# Tuning a minibinder against 2-hydroxy-3-oxopropionate reductase

The target is 2-hydroxy-3-oxopropionate reductase from the Klebsiella/Raoultella group, possibly a single domain of it: MSTLPKVAVLGLGAMGHAFASNLLKNGFTVAGWNRSPARGEDLQAHGLSLHATPQQAVADAEVIISMLADGEATLEVLAQIAPASQPQAIYCQMGTIGLPETRQAIACCGNFSQR

The starting binder has 94 residues: QNYKAKLEFDDKSGRLISSATLKNYDKDIKMIIFLFILRDENDKLVFIAILPFINDDKEGFFSYSGVQVFPKDKEILKKAKVTVVFLEDKPFPQ

A model of the two together, with the target as the first chain:
Amino acid sequence: MSTLPKVAVLGLGAMGHAFASNLLKNGFTVAGWNRSPARGEDLQAHGLSLHATPQQAVADAEVIISMLADGEATLEVLAQIAPASQPQAIYCQMGTIGLPETRQAIACCGNFSQR
Amino acid sequence: QNYKAKLEFDDKSGRLISSATLKNYDKDIKMIIFLFILRDENDKLVFIAILPFINDDKEGFFSYSGVQVFPKDKEILKKAKVTVVFLEDKPFPQ
Repeated sequence: MSTLPKVAVLGLGAMGHAFASNLLKNGFTVAGWNRSPARGEDLQAHGLSLHATPQQAVADAEVIISMLADGEATLEVLAQIAPASQPQAIYCQMGTIGLPETRQAIACCGNFSQR
Repeated sequence: QNYKAKLEFDDKSGRLISSATLKNYDKDIKMIIFLFILRDENDKLVFIAILPFINDDKEGFFSYSGVQVFPKDKEILKKAKVTVVFLEDKPFPQ
């Protein structure tokens, strides 16, 4: 049986914290990063690997979930993590893109860098 | 509790559409997540779709859908094996 993928959650605001918590409760290996490092500290007791940089958070991740609040901040972080990510890592942008309110979330996942 | 979760490729829009319905769910739970983990015939992870349900006190549970895919990935995704993982937002153990 395939194991659960290793996940990184970037942005631990209300939604990101809830995602990370939910994943941890369900047996996922979860790394996290937030610009304000105090966010997410409570989850360390539950197995969250909280990292100082987004590059460190994504280094071993097979799935990267971005919950960052605006598009420019997201693009900046994406540029920073690209060289640090695994080549086949799947990025899921769930923050501000297509989520103007609580009623819609659009995942934009890229999974093939060389196809 | 019962749920139905579905992942479909919509050829017309080129989108991978995720949907789910929930029955008799505990109103105290604020978020449920469905993960659609797609693996190829060699069990290699090729895609993931994420469908959160958010419990709005006024509207109850509702779902979001719609994931844009690139045309070159279409056939790989249509052939993929889908595992649905239901993530409950339960309290951590004491």

The target offers a helical face around Phe19 and Lys25, and a largely hydrophobic strand surface including Val63, Ile90 and Cys92. The binder covers both with its sheet and loops. All structures and binding outcomes here are computed, not measured. Each variant is built on the reference, the best design so far, and compared with it.

## The sheet and its flanking loops

We begin with Ile33Asp, Phe47Gln and Phe53Ile. Ile33 rests on the target's Phe19 and Asn22, Phe47 on its Cys109, and Phe53 has no steady partner. Predicted binding is stronger, and this becomes the reference. Asp33 keeps Phe19, Gln47 only grazes the target, and binder Ile37 and Ile48 gain target Phe28 and Cys92, respectively. The sheet may settle better, though no single edit can be credited.

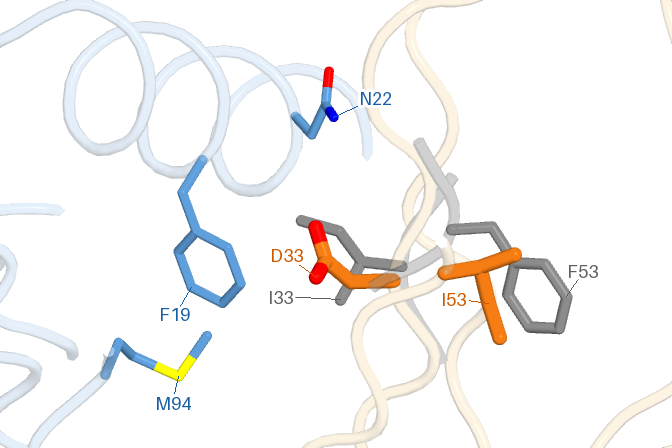
Ile33Asp and Phe53Ile with target Phe19, Asn22 and Met94; in close-ups, old side chains are gray, new ones orange and target residues blue. Dashes in these pictures mark polar contacts in a single prediction; the text follows the consensus of the predictions, so the two can differ.

Next come Val67Ile and Glu88Pro. Val67 brushes target Ala107 and Cys109, and Glu88 brushes Asn22. So edited, the binder is expected to bind less strongly. Ile67 packs against Cys109, but binder Ile48 and Ile50 lose target Cys92. Proline, lacking a backbone NH, may disturb its strand.

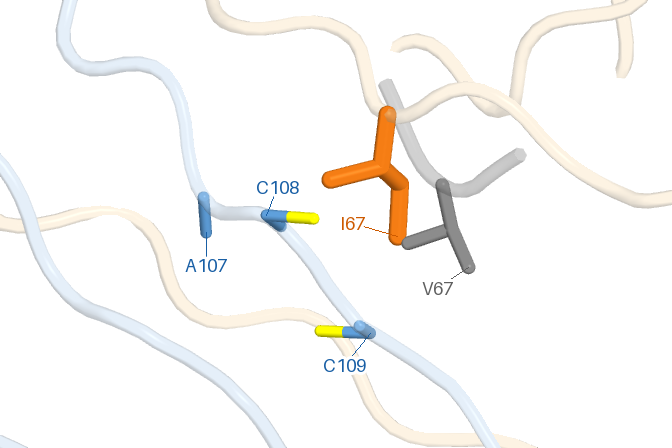
Val67Ile with target Ala107, Cys108 and Cys109.

Ile50Phe, Phe70Arg and Leu87Ala follow. Ile50 sits on target Phe19, Ile65, Cys92 and Met94, Leu87 on Phe19, Asn22, Leu23 and Asn26, and Phe70 is free. The model expects diminished binding. Phe50 finds no new partner, Arg70 grazes target Gln114, and Ala87 retains only Asn22. Lost packing on the helix is a plausible cost.

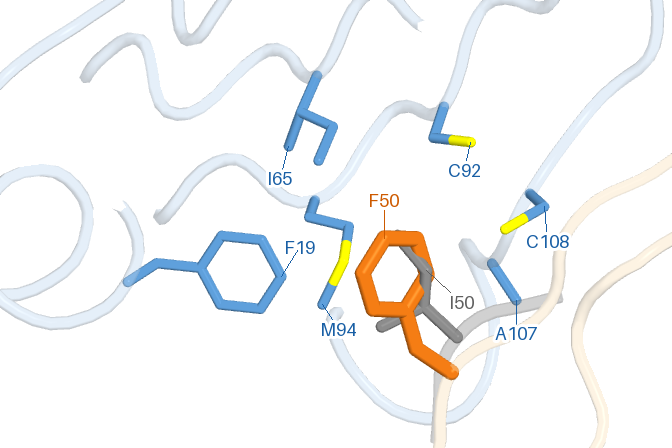
Ile50Phe with target Phe19, Ile65, Cys92 and Met94.

Another variant combines Arg39Phe, Ile50Phe and Phe92His. Arg39 hydrogen-bonds to the backbone of target Thr3, while Phe92 nestles among Ser21, Leu24, Lys25, Leu43 and His46. Predicted binding is severely impaired. Phe39 loses contact, and His92 bonds to Ser21 but leaves both leucines, so losses at either site could matter.

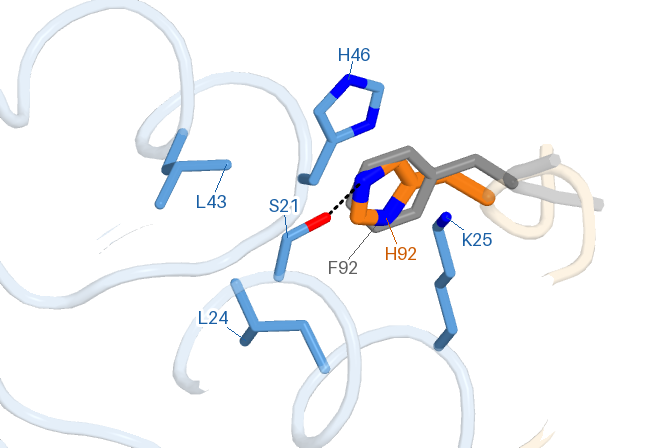
Phe92His with target Ser21, Leu24, Lys25, Leu43 and His46.

Now take Leu45Arg, Val46Leu and Glu88Pro. Leu45 lies against target Glu62 and Ile90, while Val46 skims Ile90 and Glu88 skims Asn22. Modelled binding strength is far below the reference's. Arg45 forms a salt bridge with Glu62 and a hydrogen bond to Thr3, but the pose shifts and binder Ile37 loses target Pro5 and Phe28. The polar gains apparently fail to compensate.

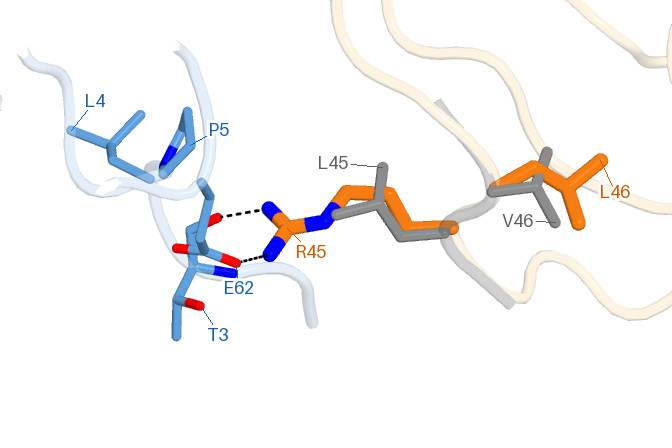
Leu45Arg and Val46Leu with target Thr3, Pro5 and Glu62, the old binder laid onto the new pose.

## The central strands

Ser19Gln, Gln47Phe and Ile48Val come together. Ser19 has no partner, Gln47 grazes target Ile90 and Cys109, and Ile48 covers Val63, Ile90 and Cys92. Predicted affinity is about the same, so the reference stays. Val48 gives up Val63 while Phe47 regains Cys109, changes that may offset each other.

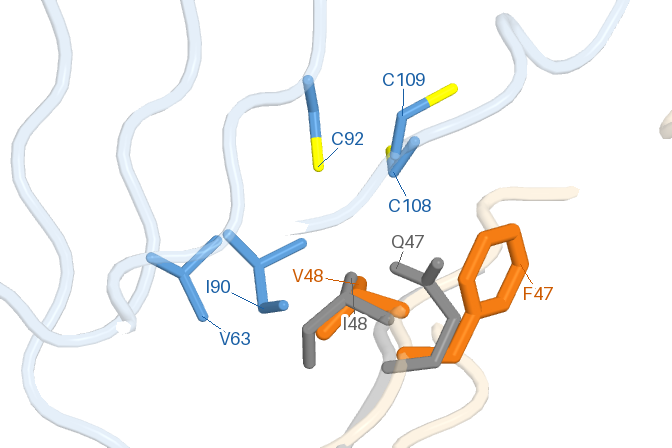
Ile48Val and Gln47Phe with target Val63, Ile90, Cys92 and Cys109.

Ile37Asn and Leu45Trp replace side chains lying on target Pro5 and Phe28, and on Glu62 and Ile90, respectively. Predicted binding is much weaker. The complex cannot be placed reliably, so there are no contacts to read. Polarity at 37 or bulk at 45 could be responsible.

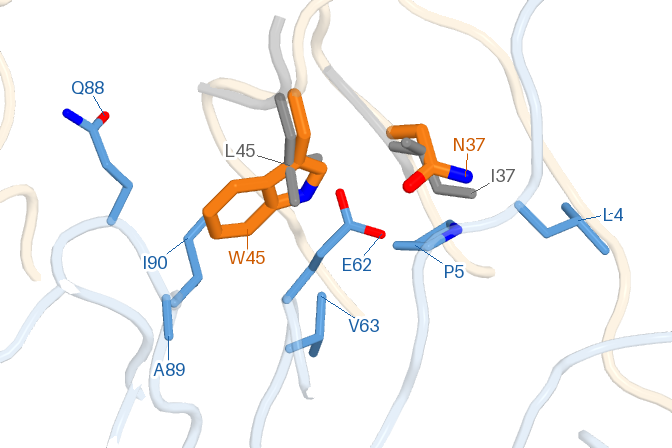
Leu45Trp and Ile37Asn with target Pro5, Glu62 and Ile90, the variant laid onto the earlier pose.

Lys44Arg and Gly66Ala alter a lysine that just reaches target Gln88 and a glycine without steady contact. The binder is expected to bind about as strongly, and neither edit is kept. Arg44 touches nothing steadily and Ala66 only brushes target Ala107, suggesting that both side chains are peripheral.

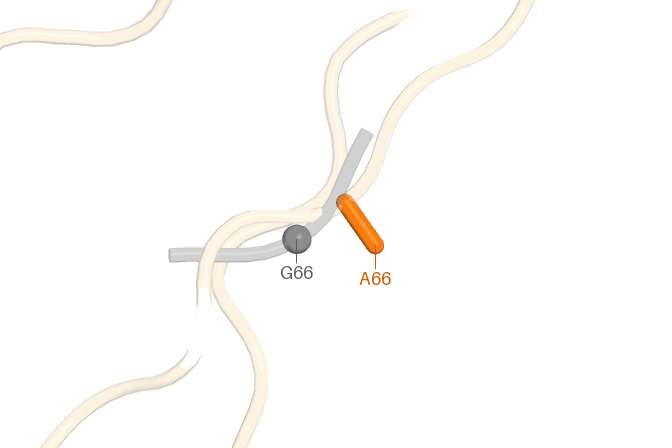
Gly66Ala, with no target residue close enough to draw.

Ile48Trp and Phe70Leu change the isoleucine over target Val63, Ile90 and Cys92, and a free phenylalanine. The model expects diminished binding. Leu70 meets target Gln114, while Trp48 reaches Pro5, Val7, Phe28, Val63 and Ile65 but abandons Ile90 and Cys92. The large ring may simply fit less well, despite its reach.

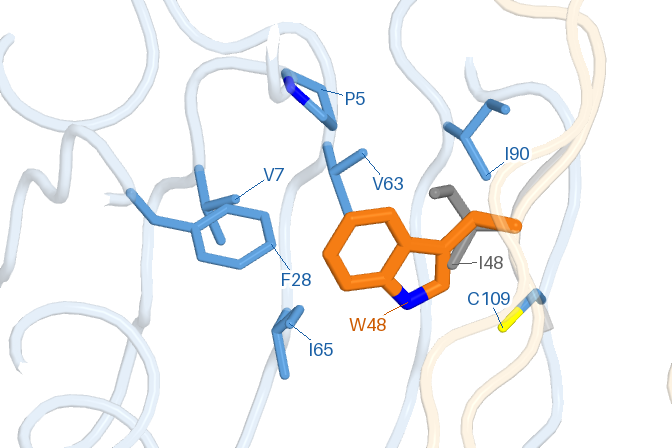
Ile48Trp with target Pro5, Val7, Phe28, Val63, Ile65 and Ile90.

## Beside the target helix

We turn to Ile37Leu, Phe70Tyr and Leu87Lys. Ile37 touches target Pro5 and Phe28, Leu87 the surface from Phe19 to Asn26, and Phe70 nothing steadily. Predicted binding is impaired. Tyr70 finds target Arg115, but Leu37 loses Phe28 and Lys87 disengages. As with alanine, the helix probably misses leucine's hydrophobic cover.

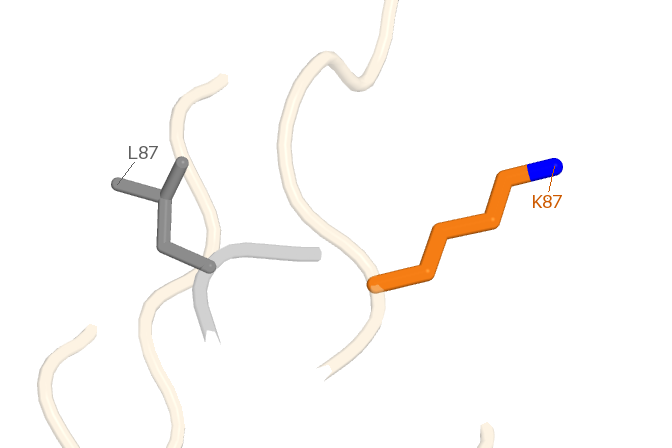
Leu87Lys, the old binder laid onto the new pose, with no target residue close enough to draw.

Leu35Met comes with Ser63Glu. Leu35 packs against target Phe28, and Ser63 has no partner. Modelled binding strength is higher, and this becomes the reference. Met35 keeps Phe28 and Glu63 makes no steady contact. Elsewhere, binder Ile50 trades target Phe19 for Cys109, Pro52 gains Ala107, and Ile54 gains Ala105. Closer packing along that target strand may explain the gain, though how either edit produces it is unclear.

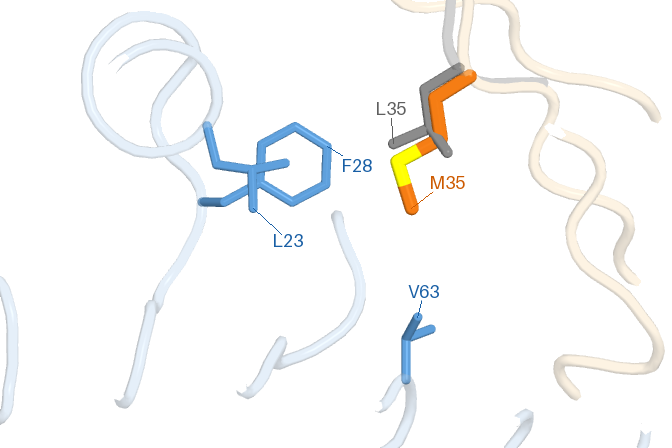
Leu35Met with target Leu23, Phe28 and Val63.

Next are Ile48Val, Glu88Arg and Asp89Ala. Ile48 covers target Val63, Ile90 and Cys92, Glu88 grazes Asn22 and Lys25, and Asp89 forms a salt bridge with Lys25. Predicted affinity is much lower. The bridge disappears, the pose shifts, and binder Met31 leaves target Met15 and Phe19. Val48 keeps its partners and was tolerated earlier, so suspicion falls on the less acidic surface beside Lys25.

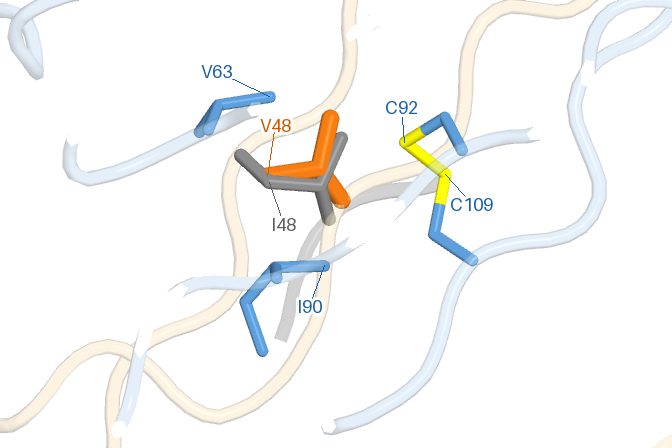
Ile48Val with target Val63, Ile90, Cys92 and Cys109.

## The edges of the site

Val67His and Asp73Ser change a valine resting on target Cys109 and an aspartate hydrogen-bonded to Gln114. Predicted binding is weaker. Both contacts vanish, as does binder Tyr64's bond to the backbone of target Ala107, suggesting that this edge loosens.

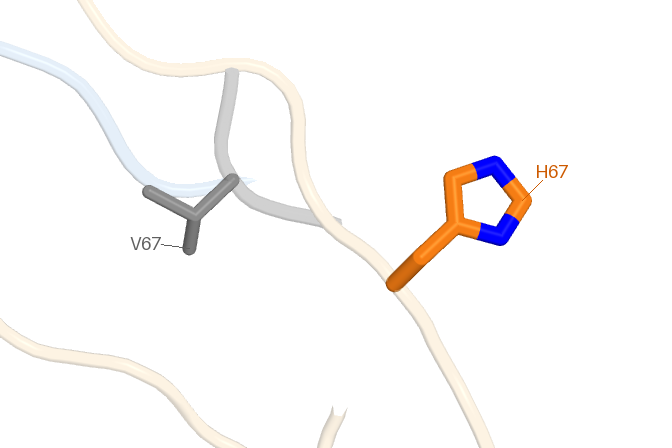
Val67His, the old binder laid onto the new pose, with no target residue close enough to draw.

Consider Ile48Phe, Lys90Tyr and Phe92Asp. Ile48 sits on its usual patch, Lys90 makes a backbone hydrogen bond to target Lys25, and Phe92 occupies the pocket by Leu24 and Leu43. This binder is expected to bind far less strongly. Phe48 keeps its partners, but Tyr90 loses the bond, Asp92 disengages and the pose shifts. A carboxylate is probably ill suited to that leucine-lined pocket.

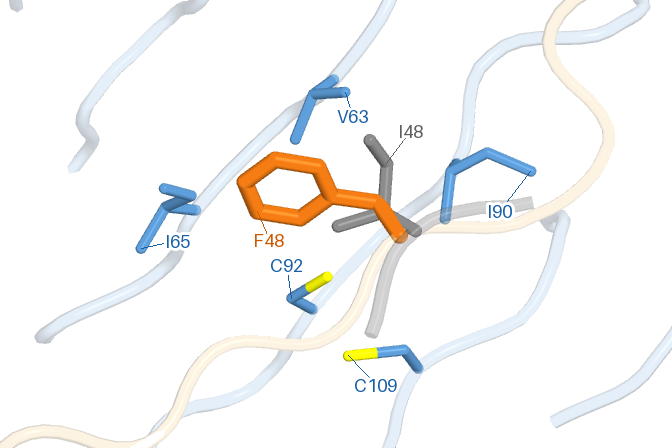
Ile48Phe with target Val63, Ile65, Ile90, Cys92 and Cys109.

Then come Asp43Val, Pro52Arg and Phe92Gly. Asp43 hydrogen-bonds to target Ser2, Pro52 lies along Ala105 to Ala107, and Phe92 fills its pocket. The model expects diminished binding. In a shifted pose, Val43 loses the bond, Arg52 turns to target Met15, and Gly92 leaves the pocket empty. Any of these could contribute.

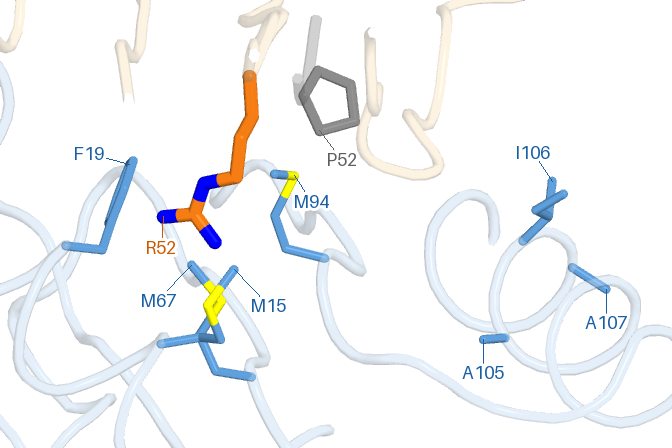
Pro52Arg with target Met15, Ala105, Ile106 and Ala107.

Ile37Asp, Asp43Leu and Phe92Leu alter the residues on target Pro5 and Phe28, on Ser2, and in the Leu24 pocket, respectively. Predicted binding is severely impaired. Leu92 preserves the pocket contacts, but Asp37 and Leu43 of the binder disengage and the pose moves. Charge against the hydrophobic Pro5 and Phe28 is a likely culprit.

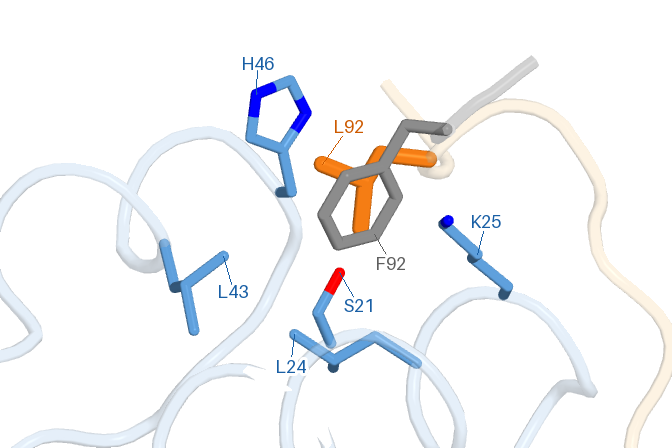
Phe92Leu with target Ser21, Leu24, Lys25, Leu43 and His46.

Gln47Asn and Glu88Met change light contacts: Gln47 with target Ile90, Cys109 and Gly110, and Glu88 with Asn22 and Lys25. Modelled binding strength is far lower. Both replacements still only graze the target, while binder Ile50 and Pro52 leave target Ala107. The local contacts do not explain so large a drop.

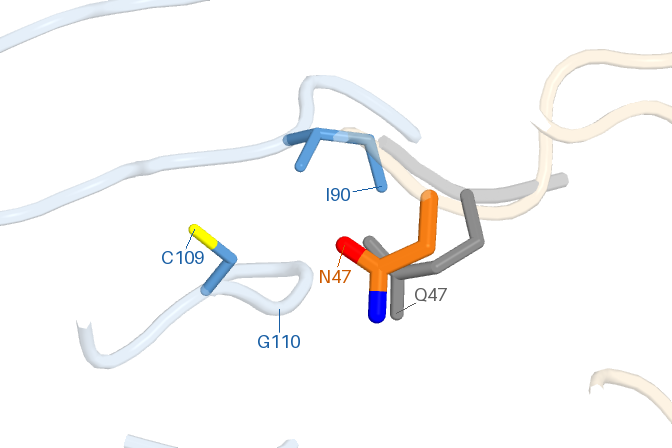
Gln47Asn with target Ile90, Cys109 and Gly110.

## What the target wants

The best design carries Ile33Asp, Leu35Met, Phe47Gln, Phe53Ile and Ser63Glu. It has a confidently modelled interface and is predicted to bind far better than the start.

Its sequence is: QNYKAKLEFDDKSGRLISSATLKNYDKDIKMIDFMFILRDENDKLVQIAILPIINDDKEGFFEYSGVQVFPKDKEILKKAKVTVVFLEDKPFPQ

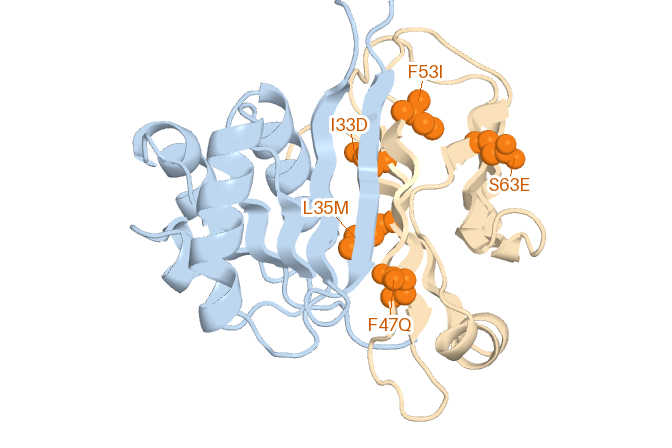
The final complex, target pale blue and binder pale orange, with side chains that differ from the start as orange spheres.

The predictions favor a hydrophobic sheet with moderately sized side chains: binder Met35 and Ile37 on target Phe28, Leu45 and Ile48 on Ile90, and Ile50 and Pro52 along the strand bearing Ala107. Against the target's helical face, they favor Met31, a leucine at 87 and a phenylalanine at 92.

At the rim, they favor polar partners: binder Arg39 and Asp43 for the target's N-terminus, Asp73 for its Gln114, and Asp89 for its Lys25. Binder Glu88 also looks worth keeping despite its light contact, since every variant replacing it fares worse.

Avoid aromatic bulk at binder positions 45, 48 and 50, polar residues at 37, and charge or truncation at 87 and 92. Because every edit came with others, these preferences remain inferences from combined changes.